# Substitutions in a minibinder against Rhodococcus phosphatidate cytidylyltransferase

A surface made largely of leucine, alanine and valine offers few hydrogen bonds or charges to fix a partner in place, and one greasy patch looks much like the next. That was the problem at this mostly helical site on phosphatidate cytidylyltransferase from Rhodococcus.

Target sequence: MPEPPAKADGFAAHDVRWRPLLLGTLCGAVAMFAFSPVHVAAIGSALTLLGIAEFSWHSRRLGADLASAGLGVLAPSMVPTLQLLLASL

Starting minibinder, 94 residues: SHSPYGDAIEAFFNIPAELFERIKERKARREAEGAPELSPDEEVAAEALDFMELFAEKAGPDLAEFHLEHIIALAGMEYPLYYEVYEIFRARHQ

Backbone model:
């Protein structure tokens, strides 16, 4: 396992910003109309990792916003009732 | 990939395939051990756990745990197997 760029002082759960999290959650739910659940999860994961890298290596504020939004995007992809609803349309 | 930014880009393209391979490996392992087939609801939970482990390898187990807590806050009462996923995940990462 490669060492993550987020060391002891890297992006952590207490750095999560609630407004990007909620915005990301909304955006992820909307993305479920256009993309499969696994691809929304991939988008969210990639955004989270990008945010972690940005937090550690450049801008802590932008990094926290991006990582928080990525965590938000992930959540709708994991909600089985939303998946069933979208499949019935 | 030689950078954390490159790792993020690779994750976007590779996560679906990596997750699918993890799921296939788990099913093959269970079949080899003679374990009974999981019910559909159990399979959804197992696939969620497979994803959480993949995500934890990339983003760290603390953020994966936060993600599970976020899912549970959104939908835990409607899908109680996620509490079991959470407990299994925590036990593995103590």

Every judgment of binding here rests on scoring predicted structures, so neither contacts nor outcomes were measured. Each round compared a variant with the template, the best design up to that point. All substitutions were in the binder.

## Round 1: L63R

Leu63, on binder helix 3, lay against the target's Phe11, Ala12 and Ile52. With L63R, the binder was expected to bind far less tightly, and the template stood. The variant could not be placed reliably, probably because this nonpolar patch offered nothing to compensate a buried charge.

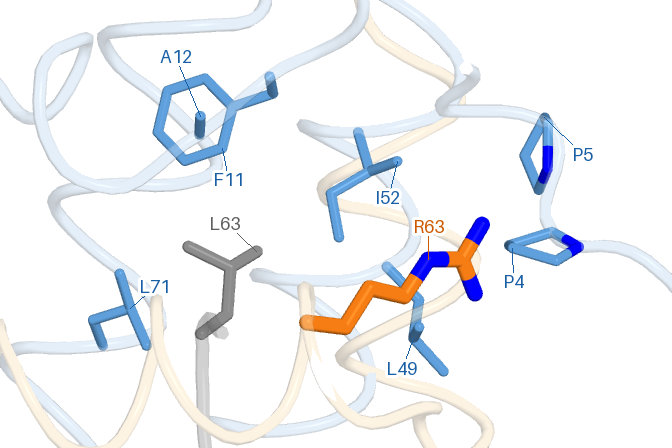
Overlay of L63R near target Phe11, Ala12 and Ile52, with the old side chain gray, the new one orange and target residues blue. In every panel, a dashed line is a polar contact in that particular model; some don't hold up in repeat predictions, and the text doesn't count them.

## Round 2: L63I/F66V

This pair changed Leu63 together with binder Phe66, which touched target Ala13, Val16, Leu21 and Leu71. With L63I/F66V, the modelled binder appeared to bind about as tightly, and neither substitution was kept. Ile63 held target Phe11 and Ala12 and traded Ile52 for Leu71, while Val66 reached only Ala13. This patch seemed tolerant of other nonpolar shapes.

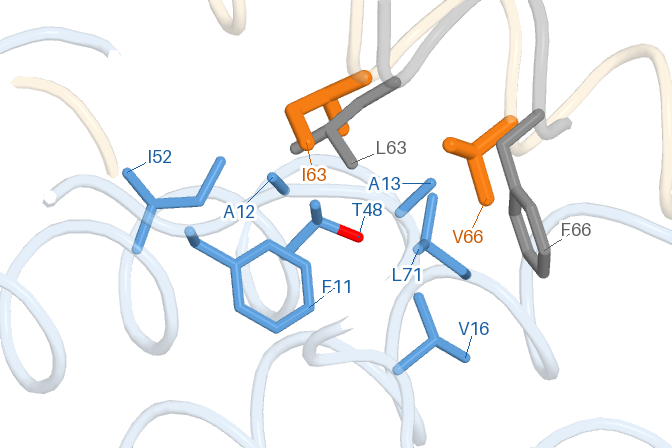
L63I/F66V with target Phe11, Ala12, Ala13, Val16, Ile52 and Leu71.

## Round 3: P16F

Pro16, on binder helix 1, rested against target Val38 and Ala42. The model said P16F greatly weakened the interface, so proline stayed. No dependable complex emerged. The phenyl ring may have been too large, or the helix may have needed the shape proline imposed.

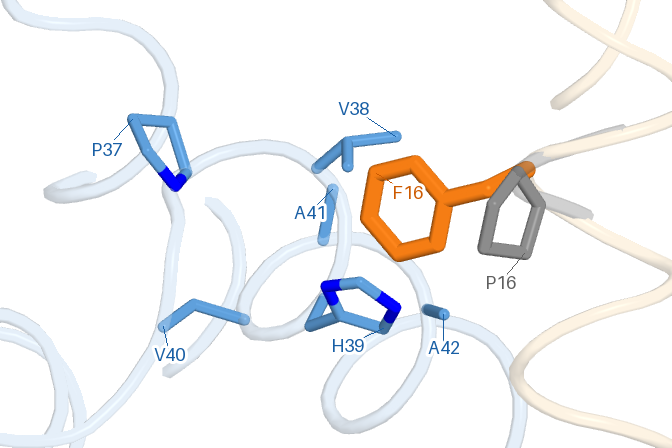
Overlay of P16F near target Val38 and Ala42.

## Round 4: F51V

Phe51 extended from binder helix 2 to target Ala41, Leu74 and Met78. With F51V, binding was expected to be much weaker, and the template was unchanged. The binder's placement became uncertain. Valine was presumably too short to fill the ring's space, and its branched shape also suits helices poorly.

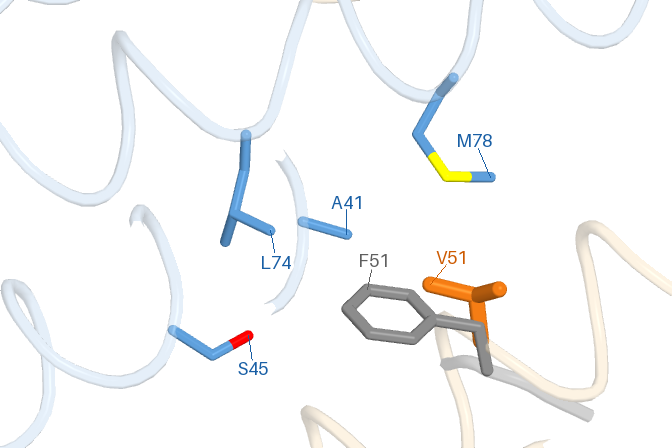
F51V with target Ala41, Leu74 and Met78.

## Round 5: F12G

Phe12, on binder helix 1, contacted target Ile43. With F12G, the binder appeared in the prediction to bind far more tightly, and this variant became the template.

Gly12 only grazed target Ala42, Ser45, Ala46 and Leu49, but its neighbours engaged: binder Ile9 met target Leu50, and binder Phe13 met Ala42 and Ile43. Binder Pro4, Ala8 and Phe51 lost target Ala53, Leu50 and Leu74, respectively. The likely explanation was that the ring had propped the helices apart, and removing it let them settle together.

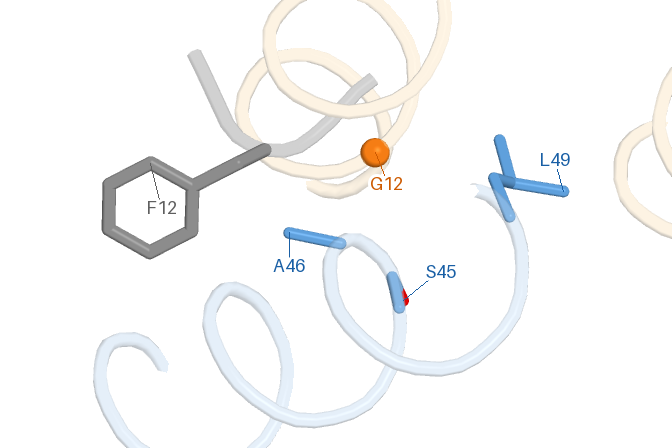
Overlay of F12G near target Ser45, Ala46 and Leu49.

## Round 6: L63E

In the new template, binder Leu63 touched target Phe11, Ile52 and Leu71. The model said L63E severely weakened the interface, and it was dropped. As with arginine, there was no trustworthy bound arrangement. Both charges faring so badly suggested that the cost lay in stripping water from a charged group, whatever its sign.

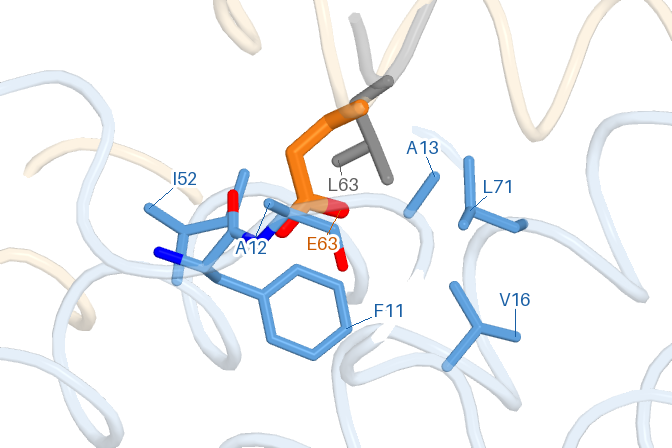
Overlay of L63E near target Phe11, Ile52 and Leu71.

## Round 7: Y82W

Tyr82, on binder helix 4, leaned on target Val79. With Y82W, the binder was expected to bind much less tightly, so the template stood. The complex was too uncertain to read contacts from, but the larger indole may not have fitted where a single ring did.

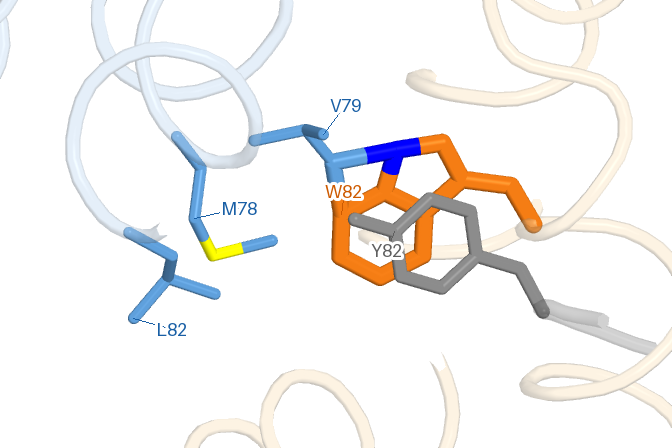
Y82W with target Met78, Val79 and Leu82.

## Round 8: L74V

The binder's Leu74 covered target Thr25, Ala75 and Pro76. With L74V, the modelled binder appeared to hold about as tightly, and leucine was retained. Val74 reached only target Ala75. Elsewhere, binder Glu47 gained a hydrogen bond to the backbone of target Leu86, while binder Phe55 lost the target's Leu74. Leucine's full reach seemed dispensable here.

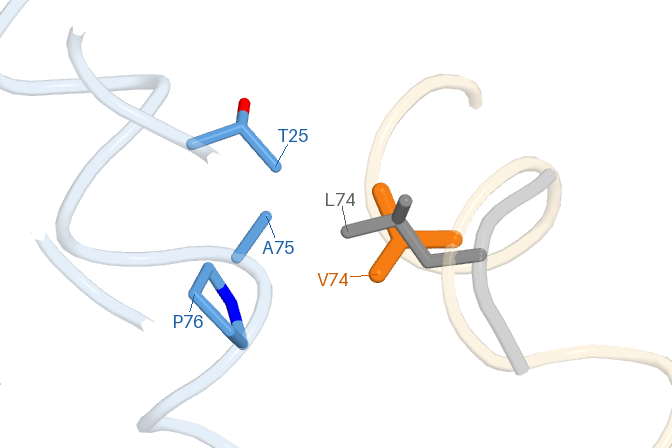
L74V with target Thr25, Ala75 and Pro76.

## Round 9: E47R

Glu47, on binder helix 2, lay along target Leu82 and Leu86. The model said E47R left the interface about as strong, and it was not adopted. Arg47 hydrogen-bonded to the target backbone at Leu82 and Leu85 and touched Leu85, Leu86 and Leu89, though binder Ile23 and Ile71 lost some packing. Either charge probably worked because the side chain's tip could stay near water.

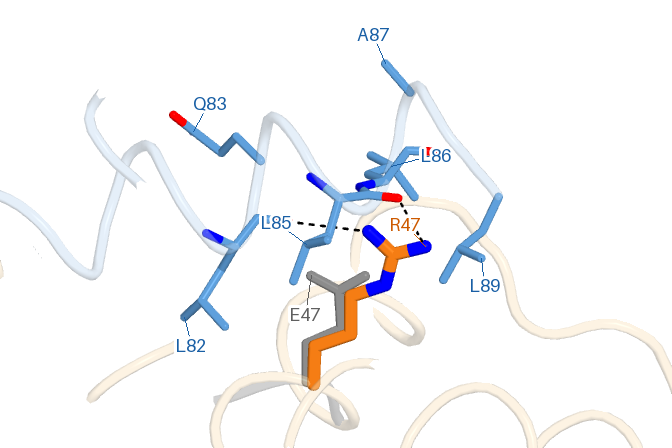
E47R with target Leu82, Leu85, Leu86 and Leu89.

## Round 10: F20R

Phe20, on binder helix 1, met Leu85 and Leu89 at the end of the target chain. With F20R, the binder was expected to bind about as tightly, and the template remained. Arg20 made no lasting contact, and binder Leu19 and Ile23 lost target Leu85. New packing by binder Phe51, Leu63 and Ala75 may have compensated, or this edge may have contributed little.

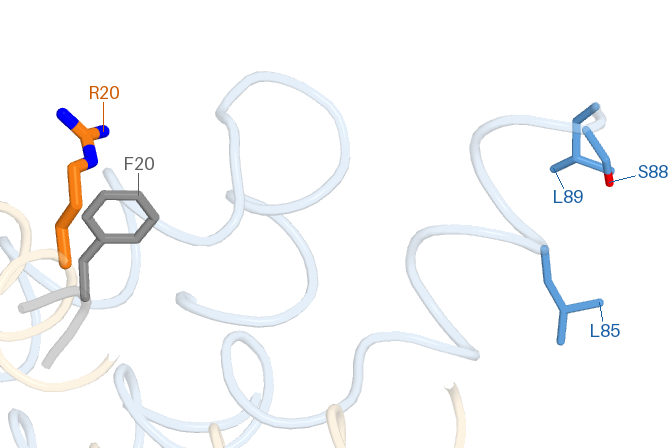
F20R with target Leu85, Ser88 and Leu89.

## Round 11: G12N/F13Y

Binder Gly12 skimmed the target helix around Ser45, while binder Phe13 covered Ala42, Ile43 and Ala46. With G12N/F13Y, the binder appeared in the model to bind less tightly, and the pair was rejected.

Asn12 hydrogen-bonded to target Ser45 and the backbone of Ala46, yet Tyr13 had no stable contact and binder Pro16 lost target Val38 and Ala42. The hydrogen bonds apparently did not repay the lost packing, although neither substitution could be blamed alone.

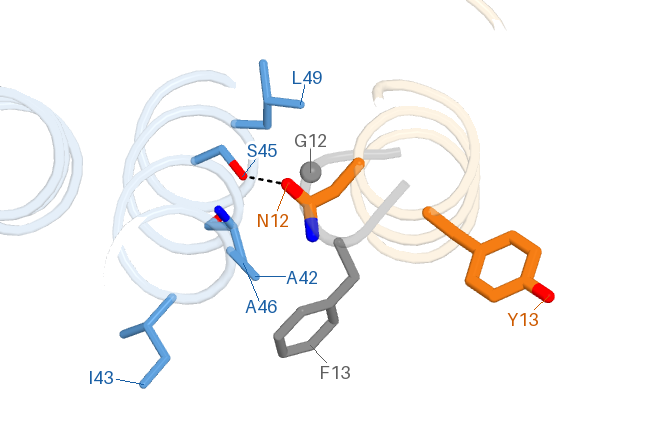
G12N/F13Y with target Ala42, Ile43, Ser45 and Ala46.

## Round 12: H67L

His67, on binder helix 3, faced target Leu71, Leu74 and Ala75. The model said H67L strengthened the interface, and it joined F12G in the template. Leu67 touched the same residues, while binder Leu63 exchanged target Leu71 for Ala12 and binder Pro16 lost Val38. The gain probably came from better matched chemistry, since leucine covered this hydrocarbon patch without burying histidine's polar nitrogens.

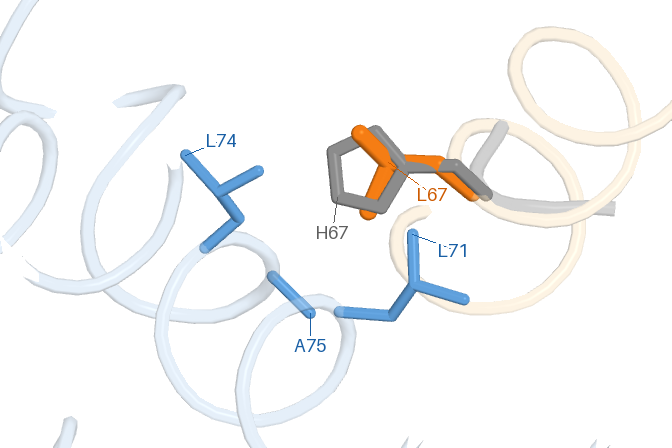
H67L with target Leu71, Leu74 and Ala75.

## Round 13: A48L/Y82F

Binder Ala48 only just reached target Leu82, and binder Tyr82 touched target Val79 and Leu82. With A48L/Y82F, the binder was expected to bind more tightly, and both entered the template.

Leu48 now sat against target Leu82, as did binder Val44. Phe82 kept only target Val79, and binder Pro16 regained Val38. Filling a gap at position 48 and shedding a hydroxyl at position 82 were both plausible benefits, but their effects were not separated.

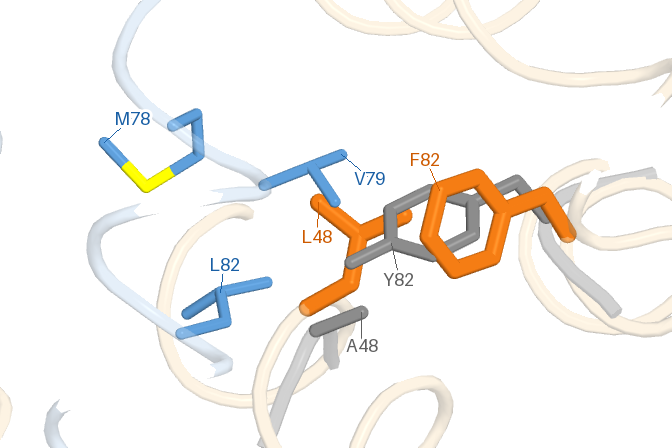
A48L/Y82F with target Met78, Val79 and Leu82.

## Round 14: F66V

Binder Phe66 still spanned target Ala13, Val16, Leu21 and Leu71. With F66V alone, predicted binding appeared about as tight, and phenylalanine stayed. Val66 retained target Ala13 and Val16, while binder Leu63 lost Ala12. As in round 2, the ring's wider coverage seemed to add little.

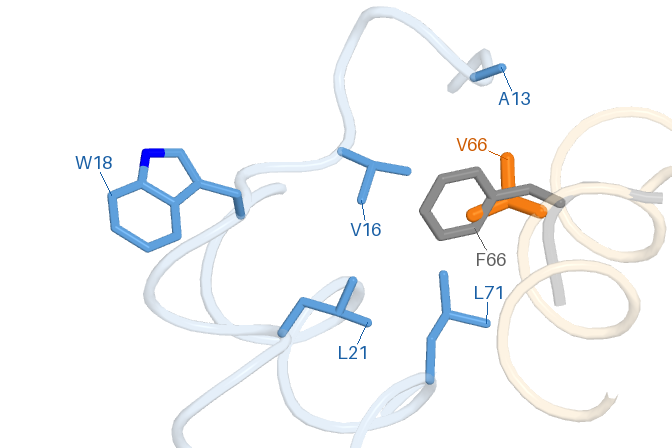
F66V with target Ala13, Val16, Leu21 and Leu71.

## Round 15: H70S

His70, on binder helix 3, hydrogen-bonded to target Thr25 and touched Ala75. The model said H70S weakened the interface sharply, so histidine was kept. No convincing binding mode remained. Serine can form hydrogen bonds too, but was probably too short to reach the threonine or replace the ring's packing.

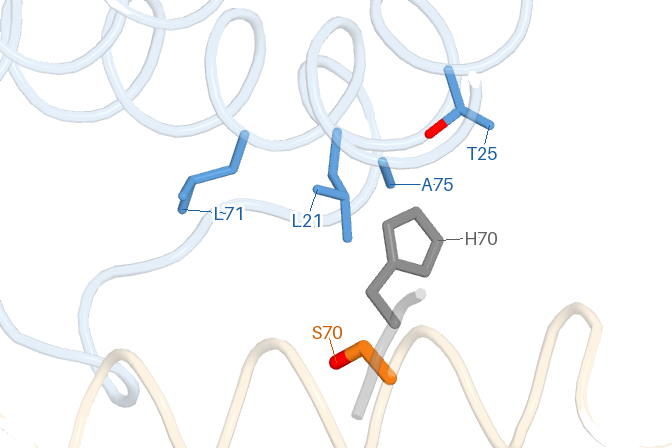
Overlay of H70S near target Leu21, Thr25 and Ala75.

## Round 16: Y5D

Binder Tyr5 lay across target Leu50, Ala53 and Glu54, hydrogen-bonding to the glutamate. With Y5D, the binder was expected to bind about as tightly, and the template stood. Asp5 kept target Leu50 but lost the hydrogen bond and put a like charge near Glu54. These contacts did not explain why it cost so little.

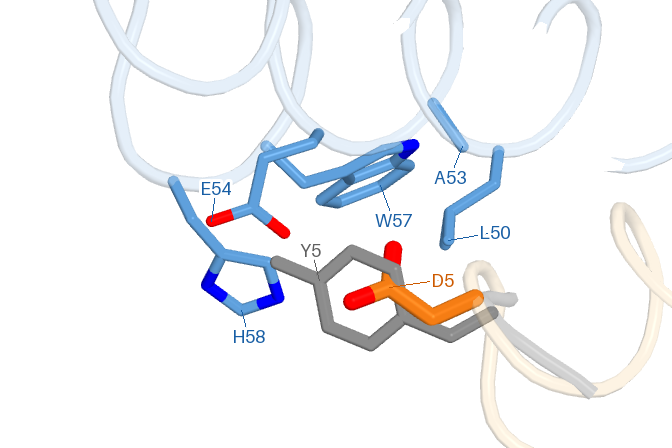
Y5D with target Leu50, Ala53 and Glu54.

## Round 17: F20V

Binder Phe20 again lay against target Leu85 and Leu89. With F20V, the computed complex appeared about as tight, and the substitution was not carried forward. Val20 reached both leucines, while nearby contacts reshuffled around target Leu86 and Leu89. Together with round 10, this suggested an undemanding position.

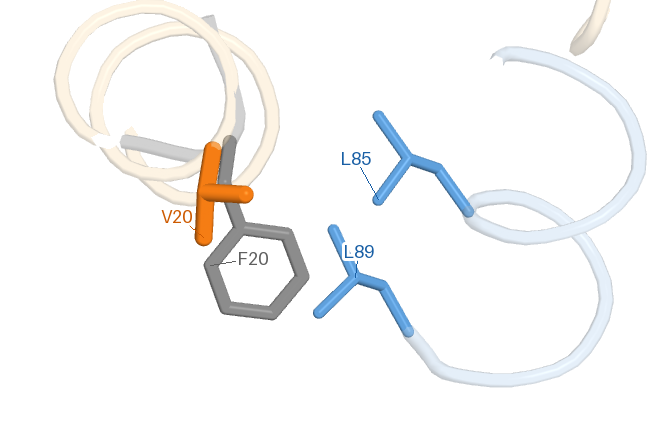
F20V with target Leu85 and Leu89.

## Round 18: I23L/D41E

Binder Ile23 touched target Leu85 and Leu89, whereas binder Asp41 had no persistent target contact. The model said I23L/D41E left the interface essentially intact, and the template was unchanged. Leu23 added target Leu86, Glu41 remained unengaged, and binder Glu47 lost its hydrogen bond to the target backbone. Both substitutions were conservative, and the small shifts may have cancelled.

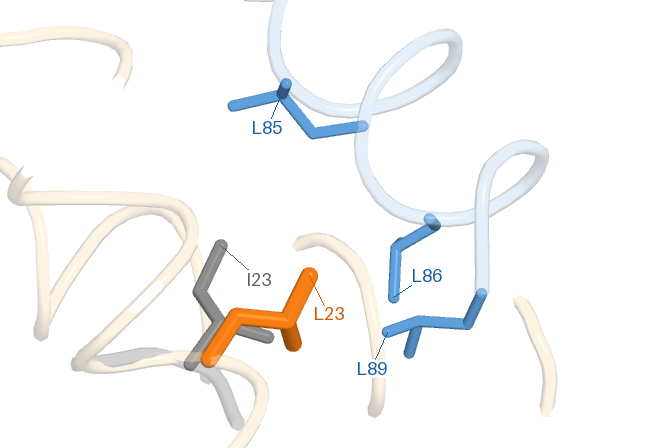
I23L with target Leu85, Leu86 and Leu89.

## Round 19: Y5W/K58Y

Binder Tyr5 contacted target Leu50, Ala53 and Glu54, and binder Lys58 lay against Leu49. With Y5W/K58Y, binding was expected to be about as tight, and neither was kept. Trp5 preserved the hydrogen bond to target Glu54 and traded Ala53 for Trp57, while Tyr58 still met Leu49. The new rings seemed to do much the same job as the side chains they replaced.

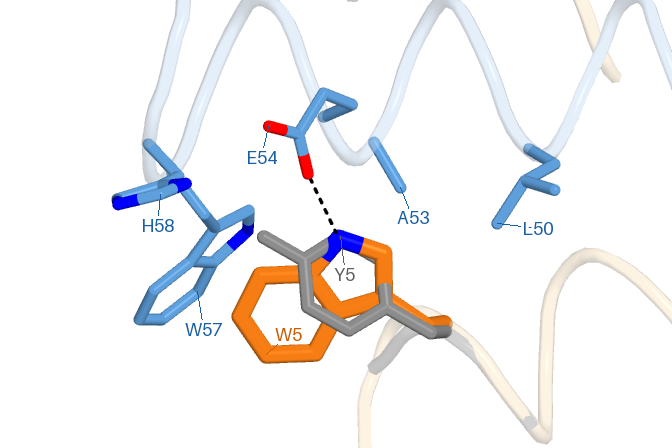
Y5W with target Leu50, Ala53, Glu54 and Trp57.

## The final design and what the target wants

The best design overall was the template from round 13, carrying F12G/A48L/H67L/Y82F. It was predicted to bind far more tightly than the start, with a confidently modelled interface.

Final sequence: SHSPYGDAIEAGFNIPAELFERIKERKARREAEGAPELSPDEEVAAELLDFMELFAEKAGPDLAEFLLEHIIALAGMEYPLFYEVYEIFRARHQ

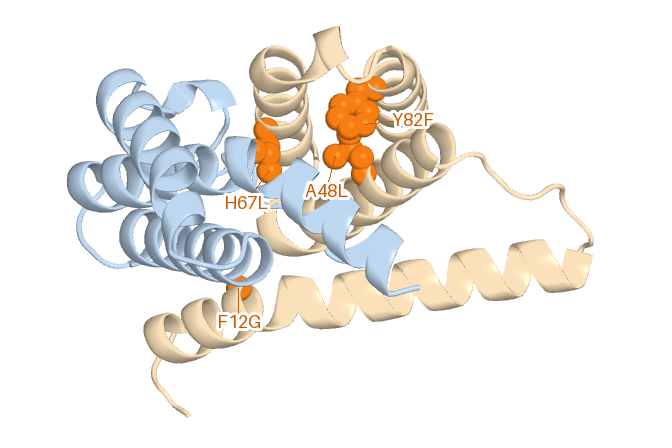
The final complex, with the target pale blue, the binder pale orange and side chains that differ from the start as orange spheres.

The predictions favored a closely fitted nonpolar core. On the binder, that meant leucine or isoleucine at position 63 against target Phe11, leucine at 67 against target Leu71 and Leu74, and phenylalanine at 51 against target Met78. Binder Leu48 and Phe82 were favored as a pair. Histidine was favored over serine at binder position 70, where it had a hydrogen-bonding partner in target Thr25.

Along binder helix 1, the predictions favored leaving room for the target helix, with glycine at 12, beside Phe13, and proline at 16. They disfavored large rings at 12 or 16, the Asn12/Tyr13 pair, either charge at 63, valine at 51 and tryptophan at 82. Binder positions 5, 20, 23, 47, 58, 66 and 74 tolerated the substitutions tried, and extra contacts there brought no clear gain in predicted binding.